Designing an antibody Fv against a PTS sugar transporter subunit IIB

The site on this PTS sugar transporter subunit IIB, from Lactobacillales, asks an antibody to handle two kinds of chemistry at once. A largely nonpolar loop runs beside a helical patch of isoleucine, serine and methionine, while two aspartates and a lysine sit close by. A binder has to cover the greasy surface without stranding a charge or obstructing the exposed backbone. All structures and binding effects described here come from computation and would need testing at the bench.

The target sequence is: MKKILVMCGTGIATSTVVANRIKEYLNKQGLGNNVSISHASISEKMSSLDDYDIILSTTVVPAGIKDKVISAVPLLTGVNAEQVYQEIAKRVKEQ

The starting Fv is: VH: EVQLVESGGGLVQPGKSLKLSCEASGFTFSKYDMHWVRQAPGRGLESVAYIKYDGSETKYADAVKGRFTVSRDNAKNLLFLQMNILKSEDTAMYYCARDRGMFKYWGQGTMVTVSS VL: DIQMTQSPSSLPASLGDRVTINCQASQDINKHLNWYQQKPGKAPKLLIYYASRLLDGVPSRFSGSGSGRDSSFTISSLESEDIGSYYCQQTKELPLTFGPGTKLEIK

Predicted complex (target, then binder):
Amino acid sequence: MKKILVMCGTGIATSTVVANRIKEYLNKQGLGNNVSISHASISEKMSSLDDYDIILSTTVVPAGIKDKVISAVPLLTGVNAEQVYQEIAKRVKEQ
Amino acid sequence: EVQLVESGGGLVQPGKSLKLSCEASGFTFSKYDMHWVRQAPGRGLESVAYIKYDGSETKYADAVKGRFTVSRDNAKNLLFLQMNILKSEDTAMYYCARDRGMFKYWGQGTMVTVSS
Amino acid sequence: DIQMTQSPSSLPASLGDRVTINCQASQDINKHLNWYQQKPGKAPKLLIYYASRLLDGVPSRFSGSGSGRDSSFTISSLESEDIGSYYCQQTKELPLTFGPGTKLEIK
Repeated sequence: MKKILVMCGTGIATSTVVANRIKEYLNKQGLGNNVSISHASISEKMSSLDDYDIILSTTVVPAGIKDKVISAVPLLTGVNAEQVYQEIAKRVKEQ
Repeated sequence: EVQLVESGGGLVQPGKSLKLSCEASGFTFSKYDMHWVRQAPGRGLESVAYIKYDGSETKYADAVKGRFTVSRDNAKNLLFLQMNILKSEDTAMYYCARDRGMFKYWGQGTMVTVSS
Repeated sequence: DIQMTQSPSSLPASLGDRVTINCQASQDINKHLNWYQQKPGKAPKLLIYYASRLLDGVPSRFSGSGSGRDSSFTISSLESEDIGSYYCQQTKELPLTFGPGTKLEIK
């Protein structure tokens, strides 16, 4: 079971949309039962990032975590979204 | 729990070298970016060096570029600062700090005094 | 590099006062700004991250606000244990940089 976190700036509407899109994509790949998807604001979760296996953000993150966090902006805009979905699916399959 | 312990400070003459160590425990050291931060007596905090969690990237303050080298040994949970060609301006308390978007954990510091 | 400034550099205040320290970045840092308290002879202690989020265990009299280039830190009612120096730090981009500090003294 992989834990996925989607973070956003101040509201949760954007991260909810992204979380739903990720769940739908993974369901189509047969991976939906392998994941737990949470969404929250960056300020709520920035201190507990170690609890998650895959972290995405719809907003800019601090330099000290940028390499741990996947940008979710393509999943909102639709531009290059497939590359991001494929990266998520790859990480879900990893041991 | 999470602990960072610096060592290796002392009194040295200008132009000499000194190597500082920071021993980490209570967390997976190889997953965290690390920093050296210094503070001259009566002065503010100054970032000295940065090293990425896997050691693949480093950054330095302009005042120490070419003289200081940060490194890490993830198998031994050690962070290092090699300080060459020391100057009186390098006199400071040296801290290591763990970075995950914030410096929640710091060592107690090790004092480096550069004086003739 | 992003340069940080703080004002005032020294702040004498009385117990119970509302104290405000300002921090300004040389470019937009969004909310990637932390505040640290340092007591004499001690390592800095994180109080606030993401401009306004209190670290668990930090008293509610401390607060932070701001976005973009300008941030502020407030103590709503100064207590004697609040003596020390306060530093802002931008975390938007490397090298991470601190403000020059504000020395808070109780009179």

Numbering is sequential along each chain, with no antibody scheme applied. At the outset, heavy-chain Tyr32 hydrogen-bonds to target Asp50, and heavy-chain Arg100 and Lys52 form salt bridges with target Asp50 and Asp67, respectively. Heavy-chain Met102 and light-chain Tyr49, Tyr50 and Arg53 cover the patch around target Ser43 and Met46, while light-chain His32 and Thr91 meet the loop from target Val60 to Ala63. Each trial is compared with the parent, the best design up to that point.

The first trial combines heavy-chain Lys52→Gly/Gly101→Thr with light-chain His32→Val/Glu93→Arg and ranks far lower. In the parent, Lys52 pairs with target Asp67, and His32 lies against target Val60, Val61 and Pro62, hydrogen-bonding to the Val60 backbone. The other two positions make only marginal contact. Neither replacement at 52 or 32 could keep the polar bond, but the variant cannot be placed reliably, and no single substitution can be blamed.

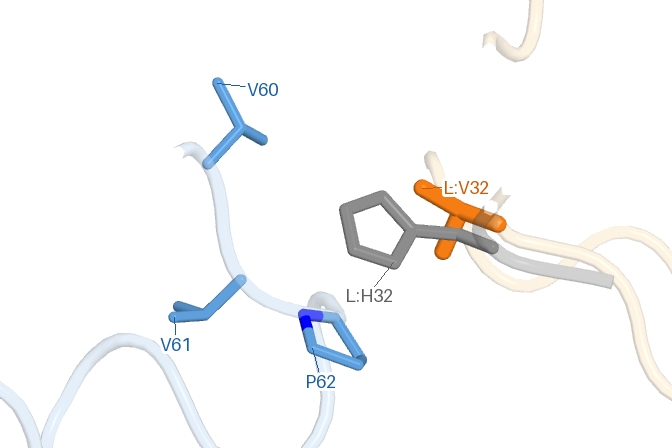
Light-chain His32→Val laid onto the parent's pose beside target Val60, Val61 and Pro62, with the old side chain gray, the new one orange and the target blue. In every panel, a dashed line is a polar contact in that particular model; the text counts only contacts that most of the models share.

Heavy-chain Tyr53→Asn, in CDR-H2, leaves the ranking essentially unchanged. The tyrosine grazes target Asp67, the asparagine grazes target Lys68 instead, and heavy-chain Asp33 gains a salt bridge with that lysine. The new pairing brings no net benefit, and the parent is kept.

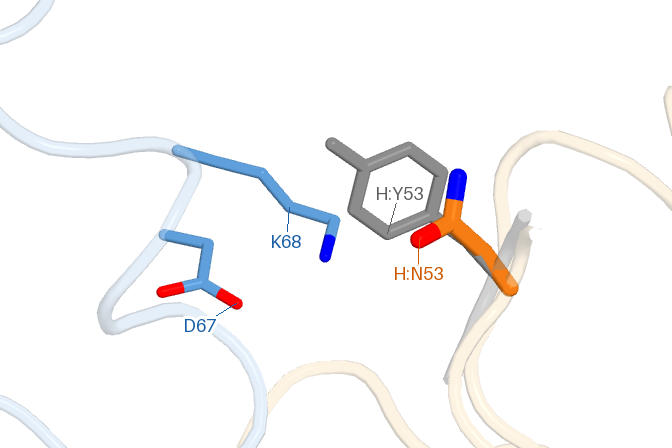
Heavy-chain Tyr53→Asn near target Asp67 and Lys68.

With heavy-chain Gly101→Asp, predicted binding is much weaker. This CDR-H3 glycine sits just within reach of target Met46, Pro62, Gly64 and Ile65. The variant has no dependable pose, but a carboxylate would plausibly be both crowded and poorly solvated in those nonpolar surroundings.

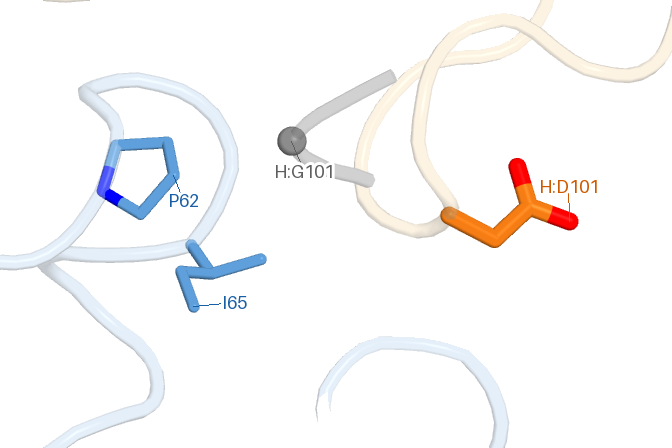
Heavy-chain Gly101→Asp laid onto the parent's pose near target Pro62 and Ile65.

Light-chain Glu93→Trp ranks far below the parent. The CDR-L3 glutamate only brushes target Ala63, and the position of the tryptophan is uncertain. So slight an original contact does not explain a loss this large.

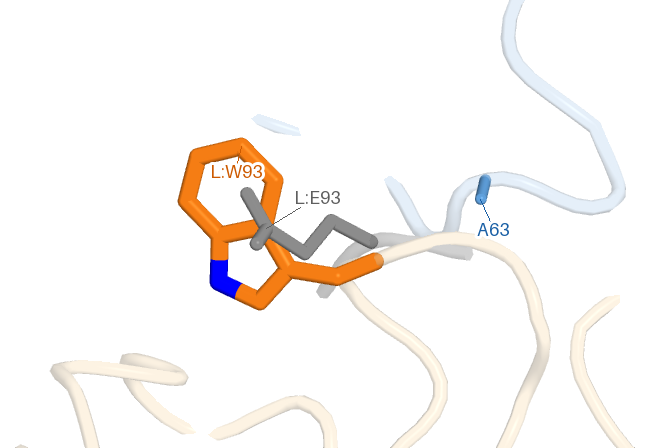
Light-chain Glu93→Trp beside target Ala63.

Heavy-chain Gly101→Asp together with light-chain His32→Pro/Tyr50→Leu/Thr91→Val ranks lower. The parent's Tyr50 rests against target Ile42 and Ser43, Thr91 makes a backbone hydrogen bond with target Ala63, and His32 holds the Val60 backbone. What survives is unclear because the modelled complex is unreliable. Asp101 is already costly alone, so this says little about the light-chain substitutions individually.

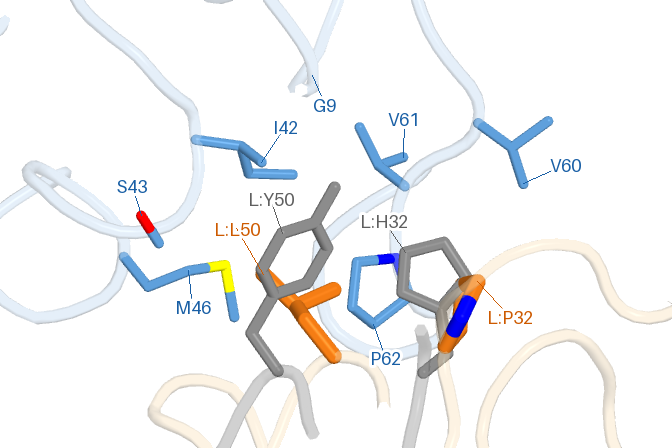
Light-chain Tyr50→Leu/His32→Pro near target Ile42, Ser43, Met46 and Val60 to Pro62.

The heavy-chain Asp99→Lys variant is predicted to bind far more weakly. Asp99, in CDR-H3, only skims target Gly64, and no trustworthy arrangement emerges for the lysine. The aspartate may help shape its own loop, though the target contacts cannot establish that.

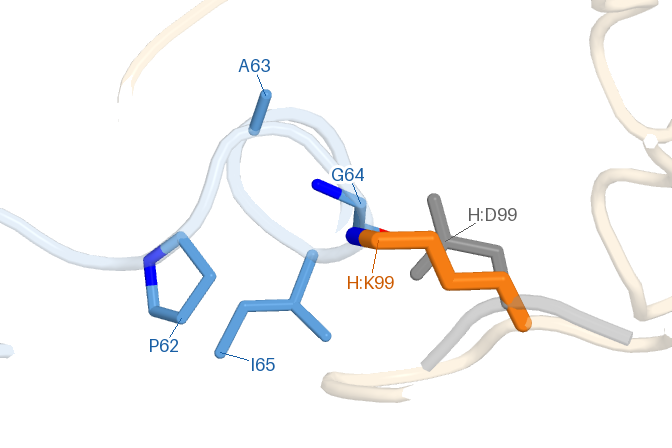
Heavy-chain Asp99→Lys laid onto the parent's pose beside target Pro62 to Ile65.

Light-chain Thr91→Phe also falls far in the ranking. The threonine's main chain bonds to that of target Ala63, which brings this part of CDR-L3 very near the target loop. The variant's pose is unresolved, but a phenyl ring is probably too large for so close an approach.

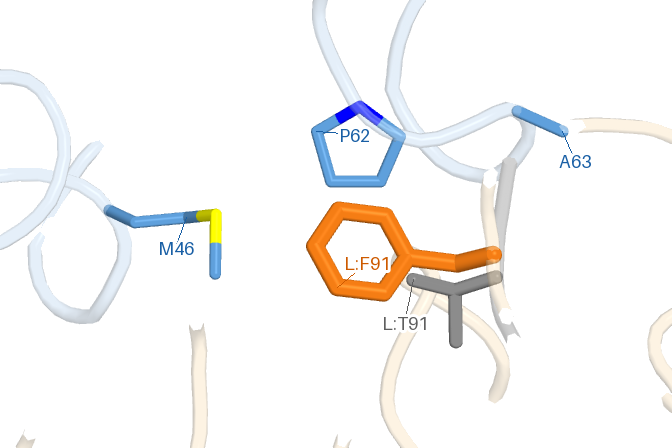
Light-chain Thr91→Phe laid onto the parent's pose near target Met46, Pro62 and Ala63.

For heavy-chain Met102→Tyr, the prediction is weaker binding. The flexible CDR-H3 methionine lies against target Met46 and Ser47, whereas the tyrosine cannot be located with confidence. A rigid ring may be harder to accommodate among this parent's neighboring side chains.

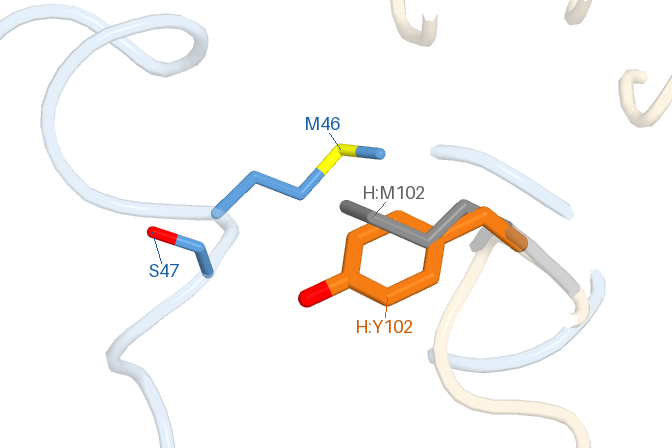
Heavy-chain Met102→Tyr beside target Met46 and Ser47.

Heavy-chain Arg100→Asp ranks much lower. The CDR-H3 arginine pairs with target Asp50 and leans against target Ile65 and Lys68, despite sharing the lysine's charge. The variant yields no credible complex. Reversing the charge would turn attraction to Asp50 into repulsion, which may matter more than simply losing the bridge.

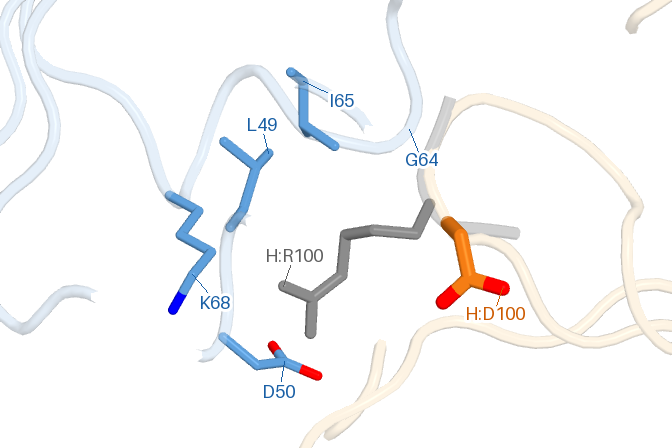
Heavy-chain Arg100→Asp laid onto the parent's pose near target Asp50, Ile65 and Lys68.

Light-chain Lys92→Leu is predicted to bind more tightly. Where the CDR-L3 lysine only grazes target Ala63, the leucine settles against target Val60. Light-chain Asn30 also gains contact with Val60, and light-chain Leu94 with Ala63. A branched hydrocarbon seems to suit this nonpolar loop better than a charged chain, and the variant becomes the parent.

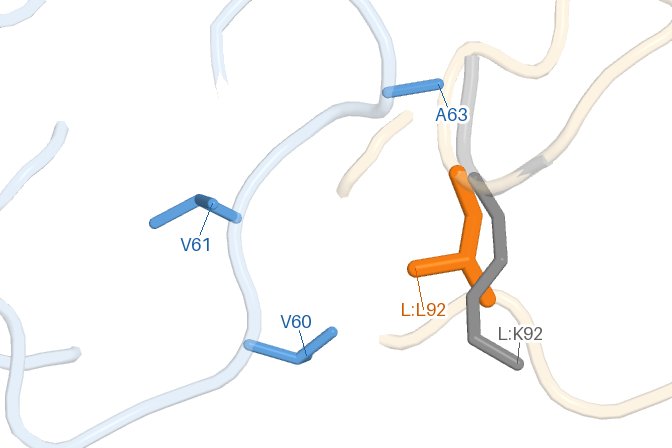
Light-chain Lys92→Leu beside target Val60, Val61 and Ala63.

On this parent, heavy-chain Asp99→Tyr ranks far lower. The aspartate again has just a glancing contact with target Gly64, and the tyrosine's placement is uncertain. Two chemically different but larger replacements now fare badly, suggesting limited room or a structural role for the aspartate.

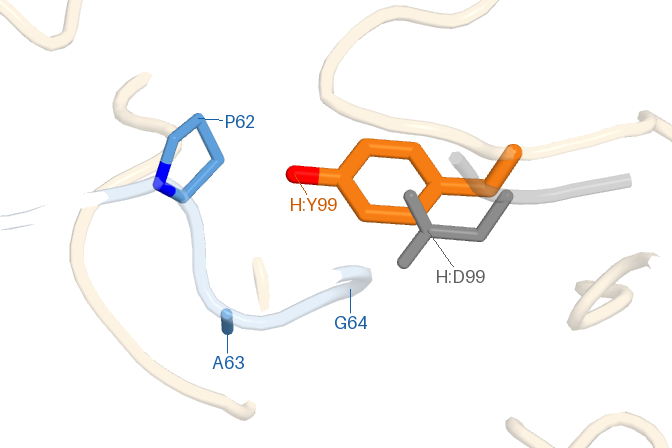
Heavy-chain Asp99→Tyr near target Pro62, Ala63 and Gly64.

Heavy-chain Arg100→Asn/Met102→Leu with light-chain His32→Phe/Thr91→Val ranks about level with the parent. Asn100 gives up the bridge to target Asp50 but also ends the like-charge approach to target Lys68. Leu102 keeps target Met46 and loses Ser47. Phe32 trades the hydrogen bond to target Val60 for added contact with Ile42, and Val91 gains target Pro62. Elsewhere, heavy-chain Tyr53 meets target Asp67, while light-chain Asn30 and Leu92 lose their hold on Val60. Gains and losses apparently cancel, and the set is not retained.

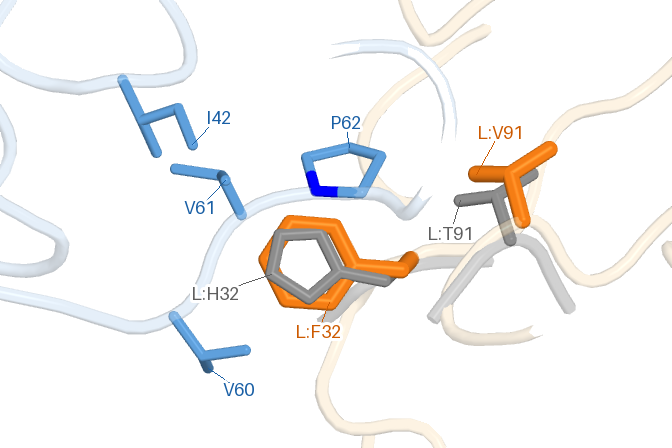
Light-chain His32→Phe/Thr91→Val near target Ile42, Val60, Val61 and Pro62.

Taken alone, light-chain Thr91→Val ranks higher. The backbone hydrogen bond with target Ala63 remains, and the side chain now nestles against target Pro62. Valine has nearly threonine's shape, with a methyl in place of the hydroxyl, so it likely improves the nonpolar fit without the bulk of phenylalanine. It is carried forward alongside Leu92.

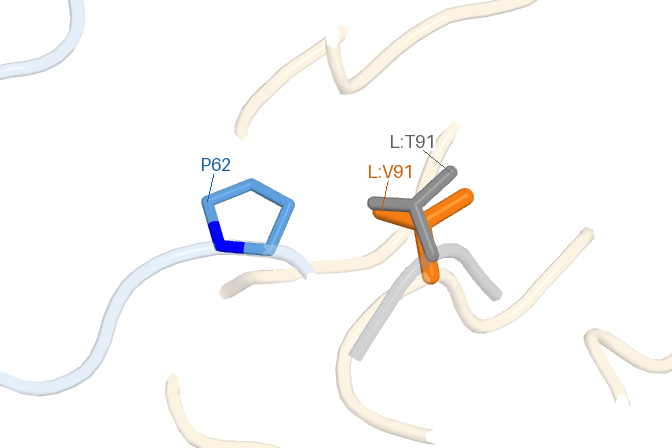
Light-chain Thr91→Val beside target Pro62.

Heavy-chain Gly101→Thr is expected to bind much more weakly. The glycine still lies close to target Met46, Pro62, Gly64 and Ile65, and the threonine variant has no well-defined pose. Since a neutral residue suffers as aspartate does, charge cannot be the whole explanation. The position probably needs glycine's small size or backbone freedom.

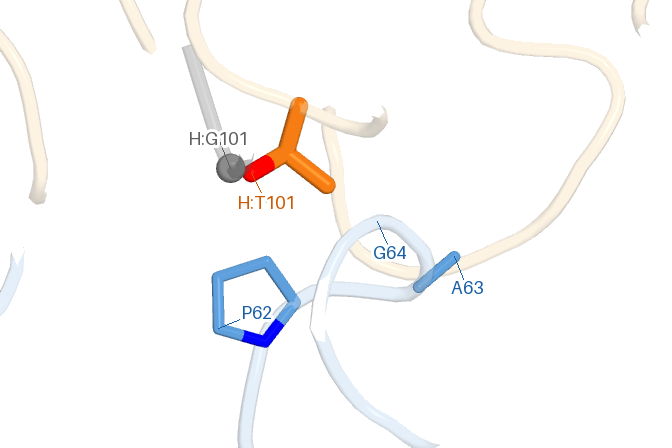
Heavy-chain Gly101→Thr laid onto the parent's pose near target Pro62, Ala63 and Gly64.

Heavy-chain Asp33→Val, in CDR-H1, makes no appreciable difference to the ranking. A faint contact with target Ala63 and Gly64 becomes a firmer one with Gly64. Heavy-chain Arg100 is no longer close to target Lys68, but heavy-chain Glu57 approaches target Asp67, exchanging one like-charge pair for another. The parent stays.

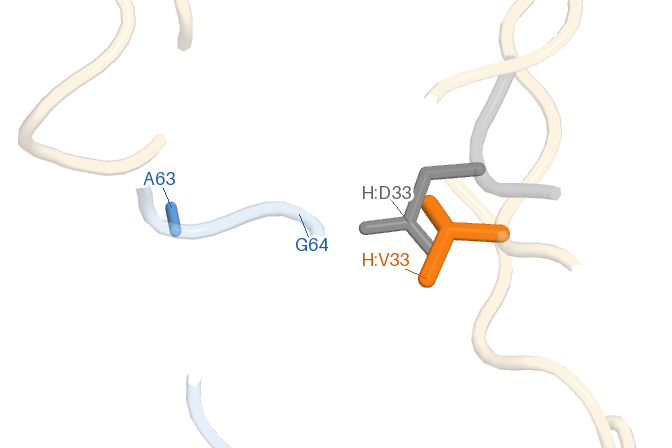
Heavy-chain Asp33→Val beside target Ala63 and Gly64.

The combination of heavy-chain Arg100→Asn/Met102→Tyr and light-chain His32→Asn/Tyr50→Met is predicted to bind more tightly. Met50, in CDR-L2, keeps target Ile42 and Ser43 and extends to Met46 and Pro62, spanning helix and loop. Asn32 retains only target Pro62, and Tyr102 lies against target Met46 as the methionine did. Asn100 hardly engages the target, shedding both the Asp50 bridge and the unfavorable approach to Lys68. Heavy-chain Tyr53 takes over close contact with target Asp67 from Lys52, while light-chain Leu92 loses a backbone hydrogen bond to target Ala63 and Leu94 loses contact with it. Met50's wider reach is a plausible contributor, but no trial isolates it. Tyr102, unfavorable alone in the starting design, is evidently tolerated in this setting. All four substitutions pass into the parent.

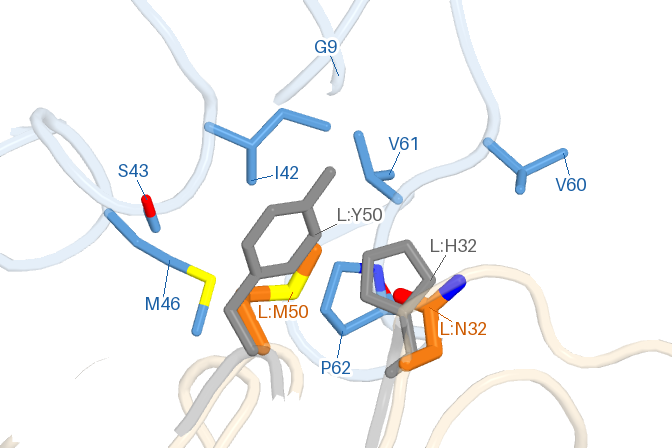
Light-chain Tyr50→Met/His32→Asn near target Ile42, Ser43, Met46 and Val60 to Pro62.

Light-chain Asn30→Glu, in CDR-L1, ranks about the same. The asparagine now only brushes target Thr59 and Val60, and the glutamate just reaches Val60. The added charge finds no partner on the target, and the substitution is not kept.

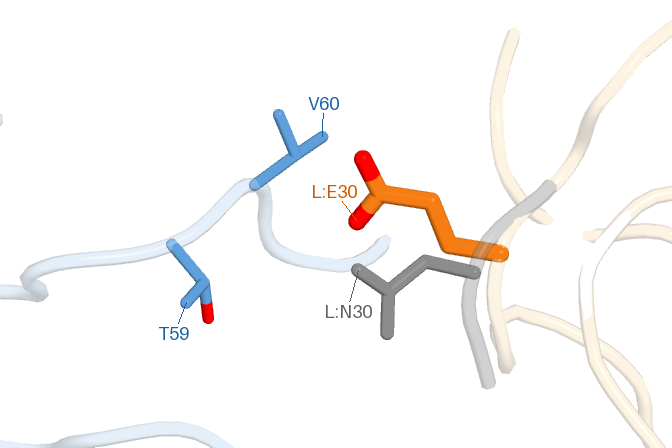
Light-chain Asn30→Glu near target Thr59 and Val60.

The best design overall carries heavy-chain Arg100→Asn/Met102→Tyr and light-chain His32→Asn/Tyr50→Met/Thr91→Val/Lys92→Leu. It ranks far higher than the starting Fv, and its interface is predicted with confidence.

Its sequence is: VH: EVQLVESGGGLVQPGKSLKLSCEASGFTFSKYDMHWVRQAPGRGLESVAYIKYDGSETKYADAVKGRFTVSRDNAKNLLFLQMNILKSEDTAMYYCARDNGYFKYWGQGTMVTVSS VL: DIQMTQSPSSLPASLGDRVTINCQASQDINKNLNWYQQKPGKAPKLLIYMASRLLDGVPSRFSGSGSGRDSSFTISSLESEDIGSYYCQQVLELPLTFGPGTKLEIK

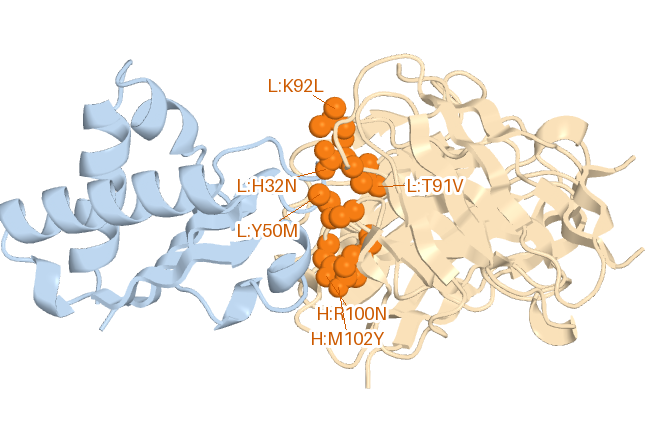
The final complex, with the target pale blue, the binder pale orange and the side chains that differ from the start as orange spheres.

The predictions favor a binder that covers this target's nonpolar surface with modestly sized hydrophobic side chains. The clearest cases are light-chain Leu92 against target Val60 and light-chain Val91 against target Pro62, with the backbone bond from position 91 to target Ala63 preserved. Light-chain Met50 and Asn32 and heavy-chain Tyr102 complete the cover over target Ile42, Met46 and Pro62, though they are supported only as a group with heavy-chain Asn100. Light-chain Tyr49 hydrogen-bonds to the backbone of target Ser43, light-chain Arg53 rests on the same residue, and light-chain Lys31 reaches target Thr10.

On the charged side, the favored design keeps heavy-chain Tyr32 as a hydrogen-bond partner for target Asp50 and heavy-chain Lys52 as a positive partner for target Asp67. Heavy-chain position 100 can be neutral in the right company, but an acid there is disfavored. The predictions also argue for leaving heavy-chain Gly101 and Asp99 alone, and for avoiding large aromatic side chains at light-chain positions 91 and 93.